A tyrosine in a loop between two helices is the landmark of this site on the type I-A CRISPR-associated protein Csa5, from Thermoproteota. To one side lies a largely hydrophobic helical face, and to the other a patch of mixed polar and nonpolar residues. The binder is a 91-residue minibinder with two helices. All structures and binding effects described here come from computation, and none has been measured at the bench.

Target sequence: MSFDSIVKMLRKFVLCEQYSFVDRLANATSKEVVEAALYEALRASRVSGEICEGVTPYIANEDEIKELLEVLDKDLNEGLDLAKKIAIKALSIPVRREGSKE

Starting binder sequence: SEAERQARRDKRELFRLAKEFQADQREFRRVEKKTRKKIRRARREGDEEEAERVAKKGYKKLKRIHKKIMDLFLRMVEILDRLYEYARAQQ

The landmark is the target's Tyr19, initially flanked by the binder's Phe28, Tyr59, Leu62 and His66. Each step makes substitutions in the template, meaning the best design so far, and is compared with it.

## Step 1: Y59F and L80E

Together, Y59F and L80E are predicted to weaken binding. In the template, Tyr59 of helix 2 lies against the target's Tyr19 and Leu91 and hydrogen-bonds to its Asp23, while the binder's Leu80 meets the target's Phe3. The variant has no reliable bound arrangement. Losing the hydroxyl and placing a charge beside an aromatic ring are both plausible costs, and neither substitution is kept.

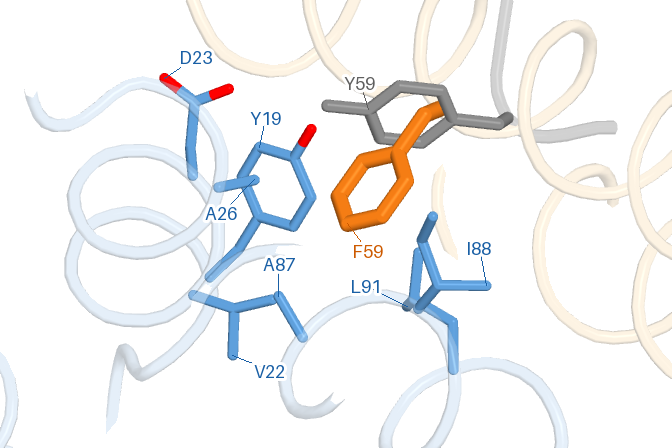
Y59F near the target's Tyr19, Asp23 and Leu91, with the old side chain gray, the new one orange and target residues blue. The close-ups each come from a single predicted structure, whose polar contacts are dashed; the description keeps to bonds found in a majority of the models.

## Step 2: K33R, Y59L, K63R and F73L

Predicted binding is improved by K33R, Y59L, K63R and F73L. Leu59 gives up the hydrogen bond to the target's Asp23 but still rests on Tyr19 and Leu91. Arg63 forms a salt bridge with Asp23, which lysine only grazed, and both new residues make backbone hydrogen bonds with Tyr19. Leu73 keeps the target's Phe13 but loses Leu10 and Val14, and position 33 makes no lasting contact either way.

Arginine may take over the polar role of Tyr59, although no substitution can be credited alone. All four enter the template.

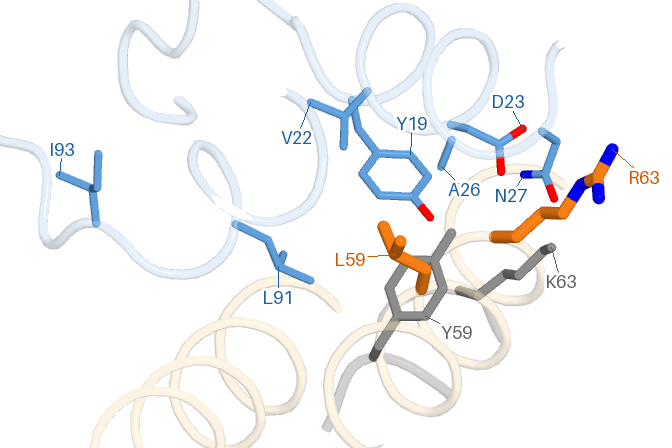
Y59L and K63R beside the target's Tyr19, Asp23 and Leu91.

## Step 3: F21Y

F21Y is predicted to weaken binding greatly. The binder's Phe21, in helix 1, nestles against the target's Met9, Leu10 and Phe13, whereas the tyrosine variant cannot be placed with confidence. The only difference is a hydroxyl, which probably finds too little room or no hydrogen-bonding partner among these nonpolar side chains. Phe21 stays.

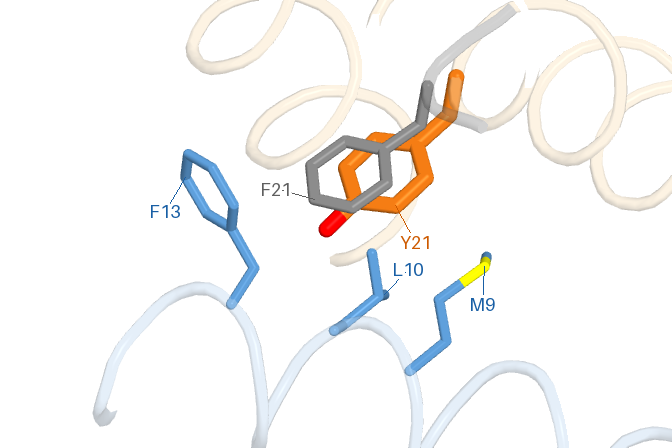
F21Y among the target's Met9, Leu10 and Phe13.

## Step 4: F28W and R43I

With F28W and R43I, both in helix 1, predicted binding is essentially unchanged. Tryptophan leans on the target's Tyr19 as phenylalanine does, so the larger ring finds no new partner. Ile43 only brushes the target's Ser92, to which arginine is hydrogen-bonded. Elsewhere, the binder's Glu52 gains a salt bridge to the target's Lys84, and the binder's Arg36 loses its hydrogen bond to the target's Leu91 backbone. Gains and losses may cancel, and the template stands.

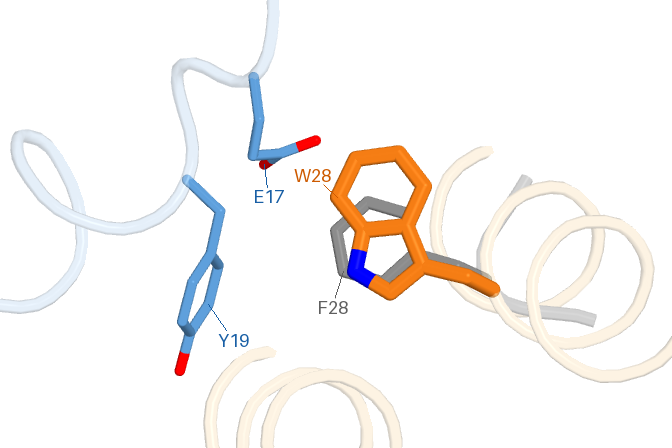
F28W next to the target's Glu17 and Tyr19.

## Step 5: E32D, L59Y, R63K and L73F

A variant combining E32D with the reversions L59Y, R63K and L73F is predicted to bind more weakly. Tyr59 hydrogen-bonds to the target's Asp23 and Asn27, Lys63 keeps the salt bridge to Asp23, and Phe73 again reaches Leu10 and Val14. Asp32 makes only glancing contact, and the binder's Ala55 leaves the target's Ile88. These largely favorable-looking contacts do not explain the loss, but the result agrees with step 2. The substitutions are discarded.

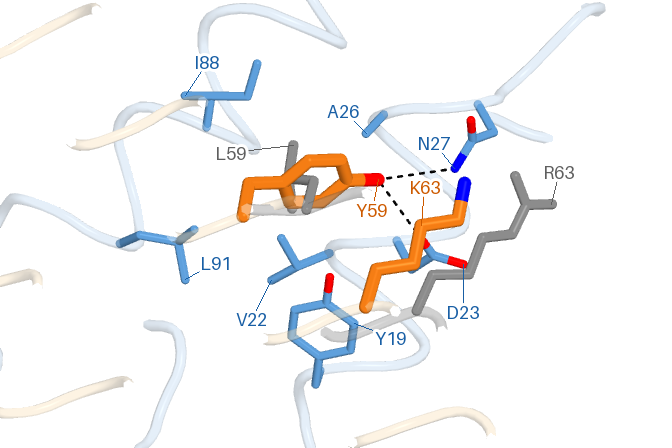
L59Y and R63K near the target's Tyr19, Asp23 and Asn27.

## Step 6: E32M and I39L

E32M and I39L are predicted to be harmless, with no clear benefit. Met32 reaches the target's Leu91, where glutamate has no steady partner. Leu39 keeps its predecessor's contact with Leu91 and trades Ser92 for Ile88. This patch appears to accept either aliphatic shape, and the pair is not adopted.

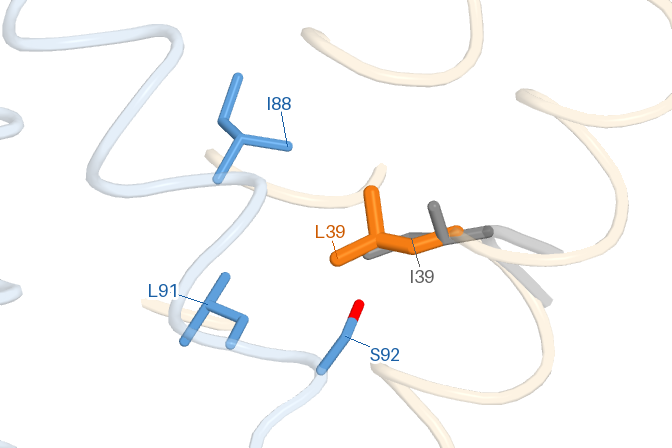
I39L against the target's Ile88, Leu91 and Ser92.

## Step 7: R43M

The single substitution R43M is predicted to strengthen binding. Methionine packs against the target's Ser92 in place of arginine's hydrogen bond. The binder's Arg40 also settles onto Ser92, while its Arg36 loses the bond to the target's Leu91 backbone.

An exposed hydrogen bond competes with water and may be worth little, and removing a charge could ease repulsion in this arginine-rich stretch of helix 1. Isoleucine also removes that charge in step 4, without a gain, so methionine's flexibility may matter, or F28W may mask a benefit there. Met43 joins the template.

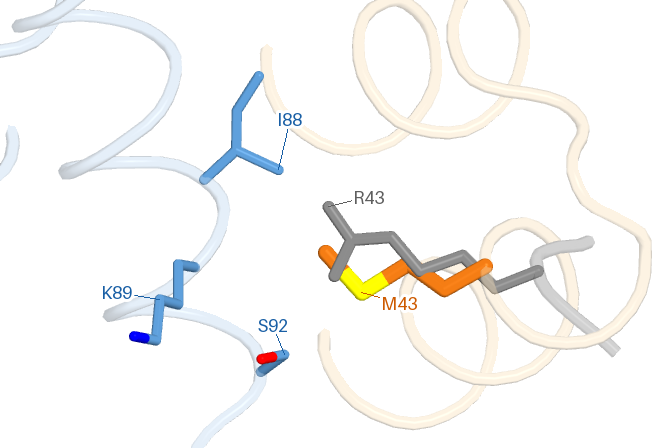
R43M near the target's Ile88, Lys89 and Ser92.

## Step 8: L14N, Q22E, R29S and L62I

Predicted binding is sharply reduced by L14N, Q22E, R29S and L62I, and no dependable complex emerges. In the template, Leu14 covers the target's Phe3 and Ile6, Gln22 touches its Met1 and Met9, and Leu62 supports its Tyr19. The binder's Arg29 has no steady contact. Added polarity at 14, charge at 22 or a branch near the backbone at 62 could each disturb packing. All four are dropped.

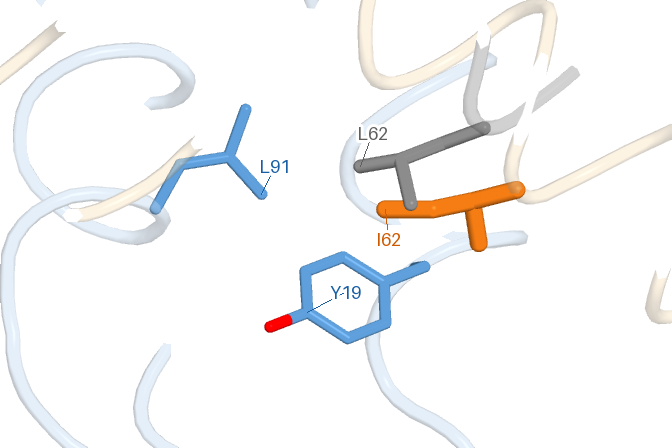
L62I beside the target's Tyr19 and Leu91.

## Step 9: R63V and M76F

R63V and M76F, both in helix 2, are predicted to strengthen binding greatly. Where Met76 touches only the target's Leu10, Phe76 spans Phe3, Ile6, Val7 and Leu10. Val63 surrenders the salt bridge to Asp23 and the backbone hydrogen bond with Tyr19, yet packs against both target residues. Helix 1 adjusts as well: its Gln25 and Phe28 gain the target's Phe13, while its Leu14 and Phe15 release the target's Ile6.

A broad ring filling a hydrophobic hollow is an attractive explanation, but the two effects are not separated. The salt bridge is evidently dispensable in this combination. Both substitutions are carried forward.

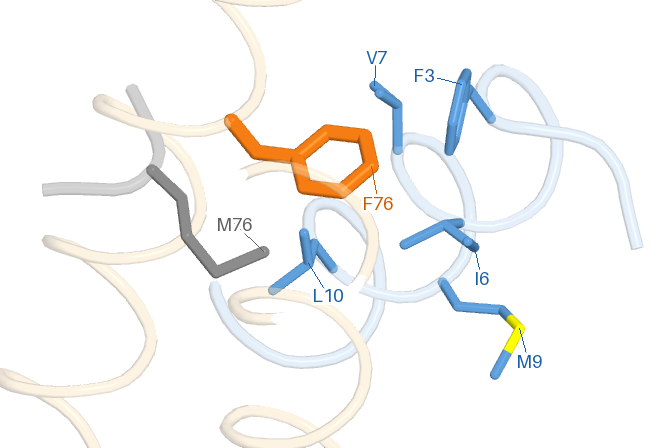
M76F amid the target's Phe3, Ile6, Val7 and Leu10.

## Step 10: M70I

M70I leaves predicted binding about where it was. Both side chains rest on the target's Val14, suggesting that this contact needs nonpolar surface more than a particular shape. The template retains Met70.

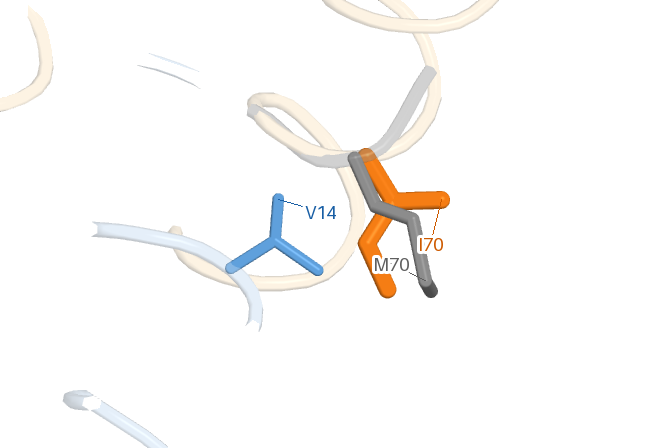
M70I against the target's Val14.

## Step 11: M43R, L59Y, V63K and L73F

Restoring four starting residues through M43R, L59Y, V63K and L73F is predicted to be very harmful. The template's Leu59 fits among the target's Tyr19, Val22, Asp23 and Leu91, with Val63 alongside. Its Leu73 now meets the target's Leu10, Arg11 and Val14, and its Met43 just skims Ser92.

The variant has no convincing bound position despite retaining Phe76, so that ring is not sufficient by itself. The bulkier residues may be incompatible with the adjusted fit, and none is kept.

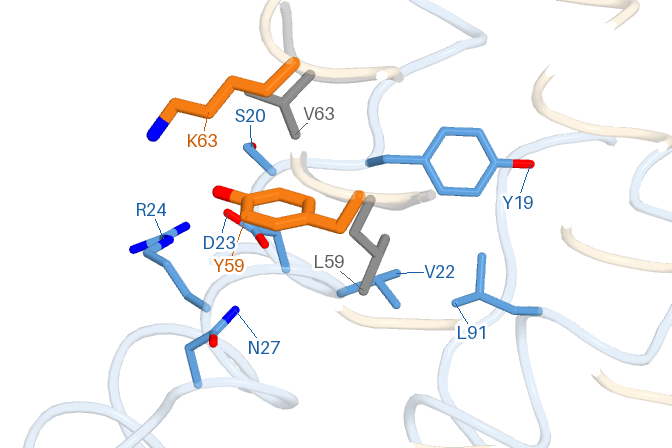
L59Y and V63K, laid onto the template's pose, near the target's Tyr19, Val22 and Asp23.

## Step 12: F15I, L59E, I69L and L72N

The variant carrying F15I, L59E, I69L and L72N is predicted to bind far more weakly, and its placement is uncertain. In the template, Phe15 and Ile69 contact the target's Phe3 and Phe13 respectively, and Leu72 lightly touches its Leu10. Glu59 would bring a negative charge into a mostly nonpolar niche beside the target's Asp23. That is a likely liability, though the other substitutions may contribute. The template is unchanged.

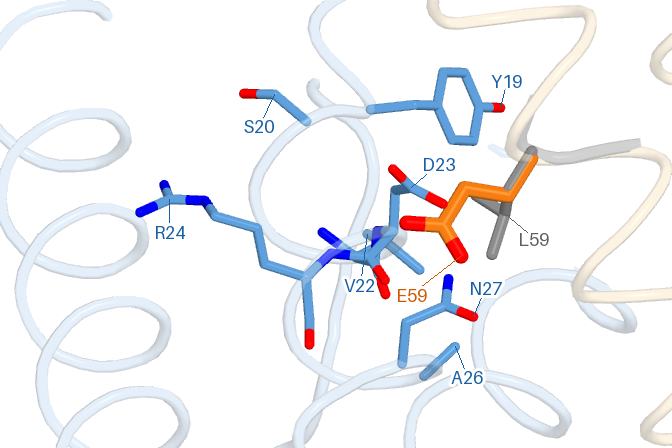
L59E, superimposed on the template's pose, beside the target's Tyr19, Val22 and Asp23.

## Step 13: M43L and I69E

M43L and I69E bring a large drop in predicted binding, leaving no well-defined complex. Met43 has only marginal contact with the target's Ser92, whereas Ile69 lies on its Phe13. Glutamate at 69 is the likelier culprit, since a carboxylate would have to shed water against an aromatic ring, near the target's acidic Glu17. Neither substitution is retained.

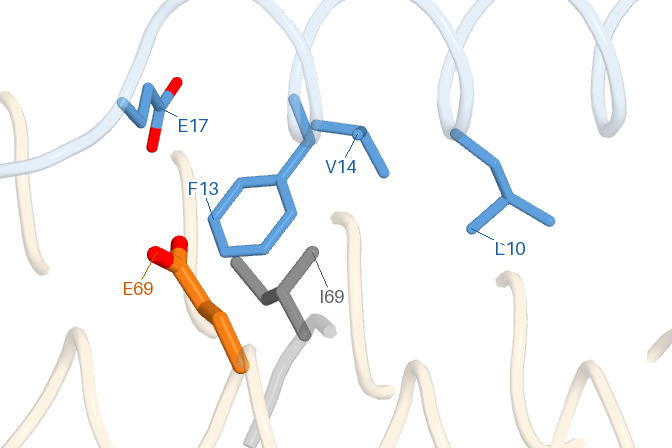
I69E near the target's Leu10, Phe13, Val14 and Glu17.

## Step 14: F21L and L59F

Pairing F21L with L59F is predicted to weaken binding severely, and the model offers no trustworthy arrangement. Leucine at 21 would present less surface to the target's Met9, Leu10 and Phe13, while a ring at 59 may crowd the niche between its Tyr19 and Leu91. Either could be responsible, and the binder keeps Phe21 and Leu59.

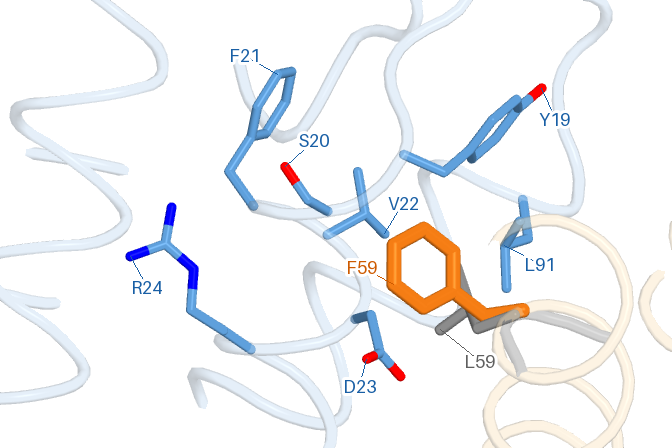
L59F, overlaid on the template's pose, near the target's Tyr19, Val22, Asp23 and Leu91.

## Step 15: L59F and Y84D

With L59F and Y84D, predicted binding is much reduced. Phe59 keeps the target's Tyr19, Asp23 and Leu91 but loses Val22. The binder's Tyr84 hydrogen-bonds to the target's Asp4, whereas aspartate makes no steady contact and could be repelled by it. The binder's Arg36 shifts to new backbone hydrogen bonds, and its Ile39 leaves the target's Ile88.

Every variant with Phe59 fares poorly, although each carries a second substitution. This pair is also set aside.

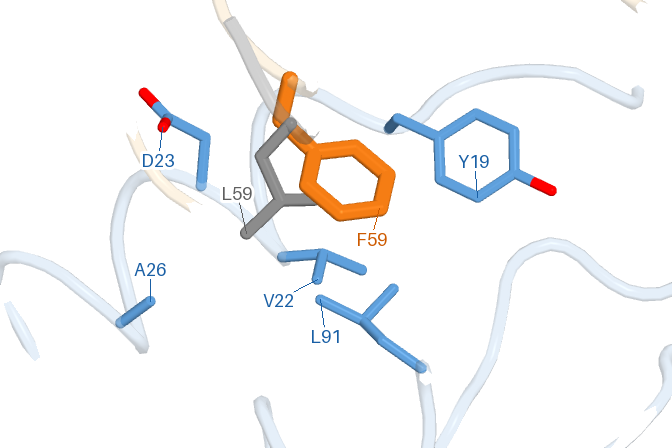
L59F among the target's Tyr19, Val22, Asp23 and Leu91.

## Step 16: A51E and V77P

A51E and V77P, both in helix 2, are predicted to be harmless overall. Glu51 packs against the target's Ile88, which alanine hardly reaches, and Pro77 preserves valine's contact with the target's Val7. A few contacts elsewhere shift. Proline usually strains a helix, so this tolerance deserves caution. Neither substitution is adopted.

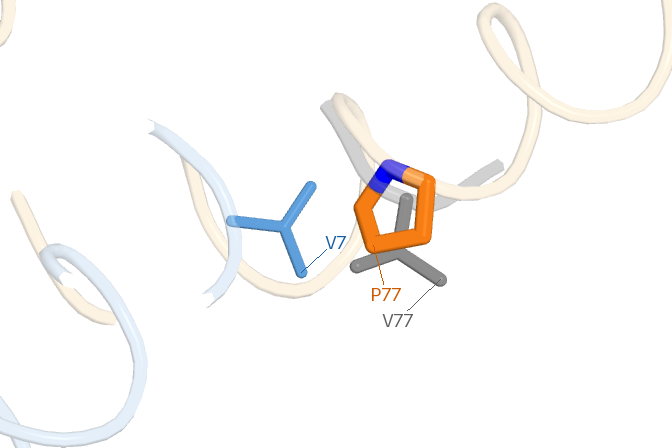
V77P next to the target's Val7.

## The resulting design

The best design is the template from step 9, which differs from the start by K33R, R43M, Y59L, K63V, F73L and M76F. It is predicted to bind far more tightly than the starting binder, with a confidently modelled interface.

Final binder sequence: SEAERQARRDKRELFRLAKEFQADQREFRRVERKTRKKIRRAMREGDEEEAERVAKKGLKKLVRIHKKIMDLLLRFVEILDRLYEYARAQQ

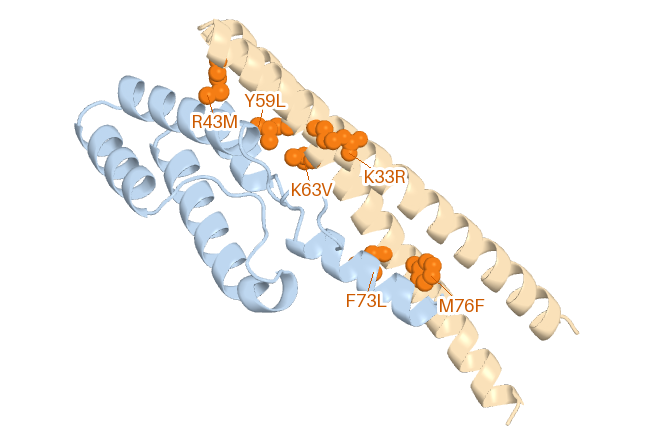
The final complex, with the target pale blue, the binder pale orange and side chains that differ from the start shown as orange spheres.

## What the target wants

The predictions favor continuous nonpolar cover over the target's helical face from Phe3 to Val14. The binder supplies phenylalanines at 21 and 76, supported by Leu14, Phe15, Ile69, Leu73, Leu80 and methionine or isoleucine at 70. Around the target's Tyr19, they favor compact aliphatic residues, Leu59 and Val63, beside Phe28 and Leu62. Near the target's Ser92, methionine is preferred to arginine at 43. Polar contacts line the margins, including binder Tyr84 with target Asp4, Glu52 with Lys84 and Arg29 with Glu17, though their individual worth is untested.

The clearest thing to avoid is a hydroxyl on the ring at 21. On the less direct evidence of combined substitutions, the predictions also disfavor aromatic residues at 59 and acidic residues at 59, 69, 80 and 84. Across this site, they tend to reward a close hydrophobic fit over additional hydrogen bonds or salt bridges.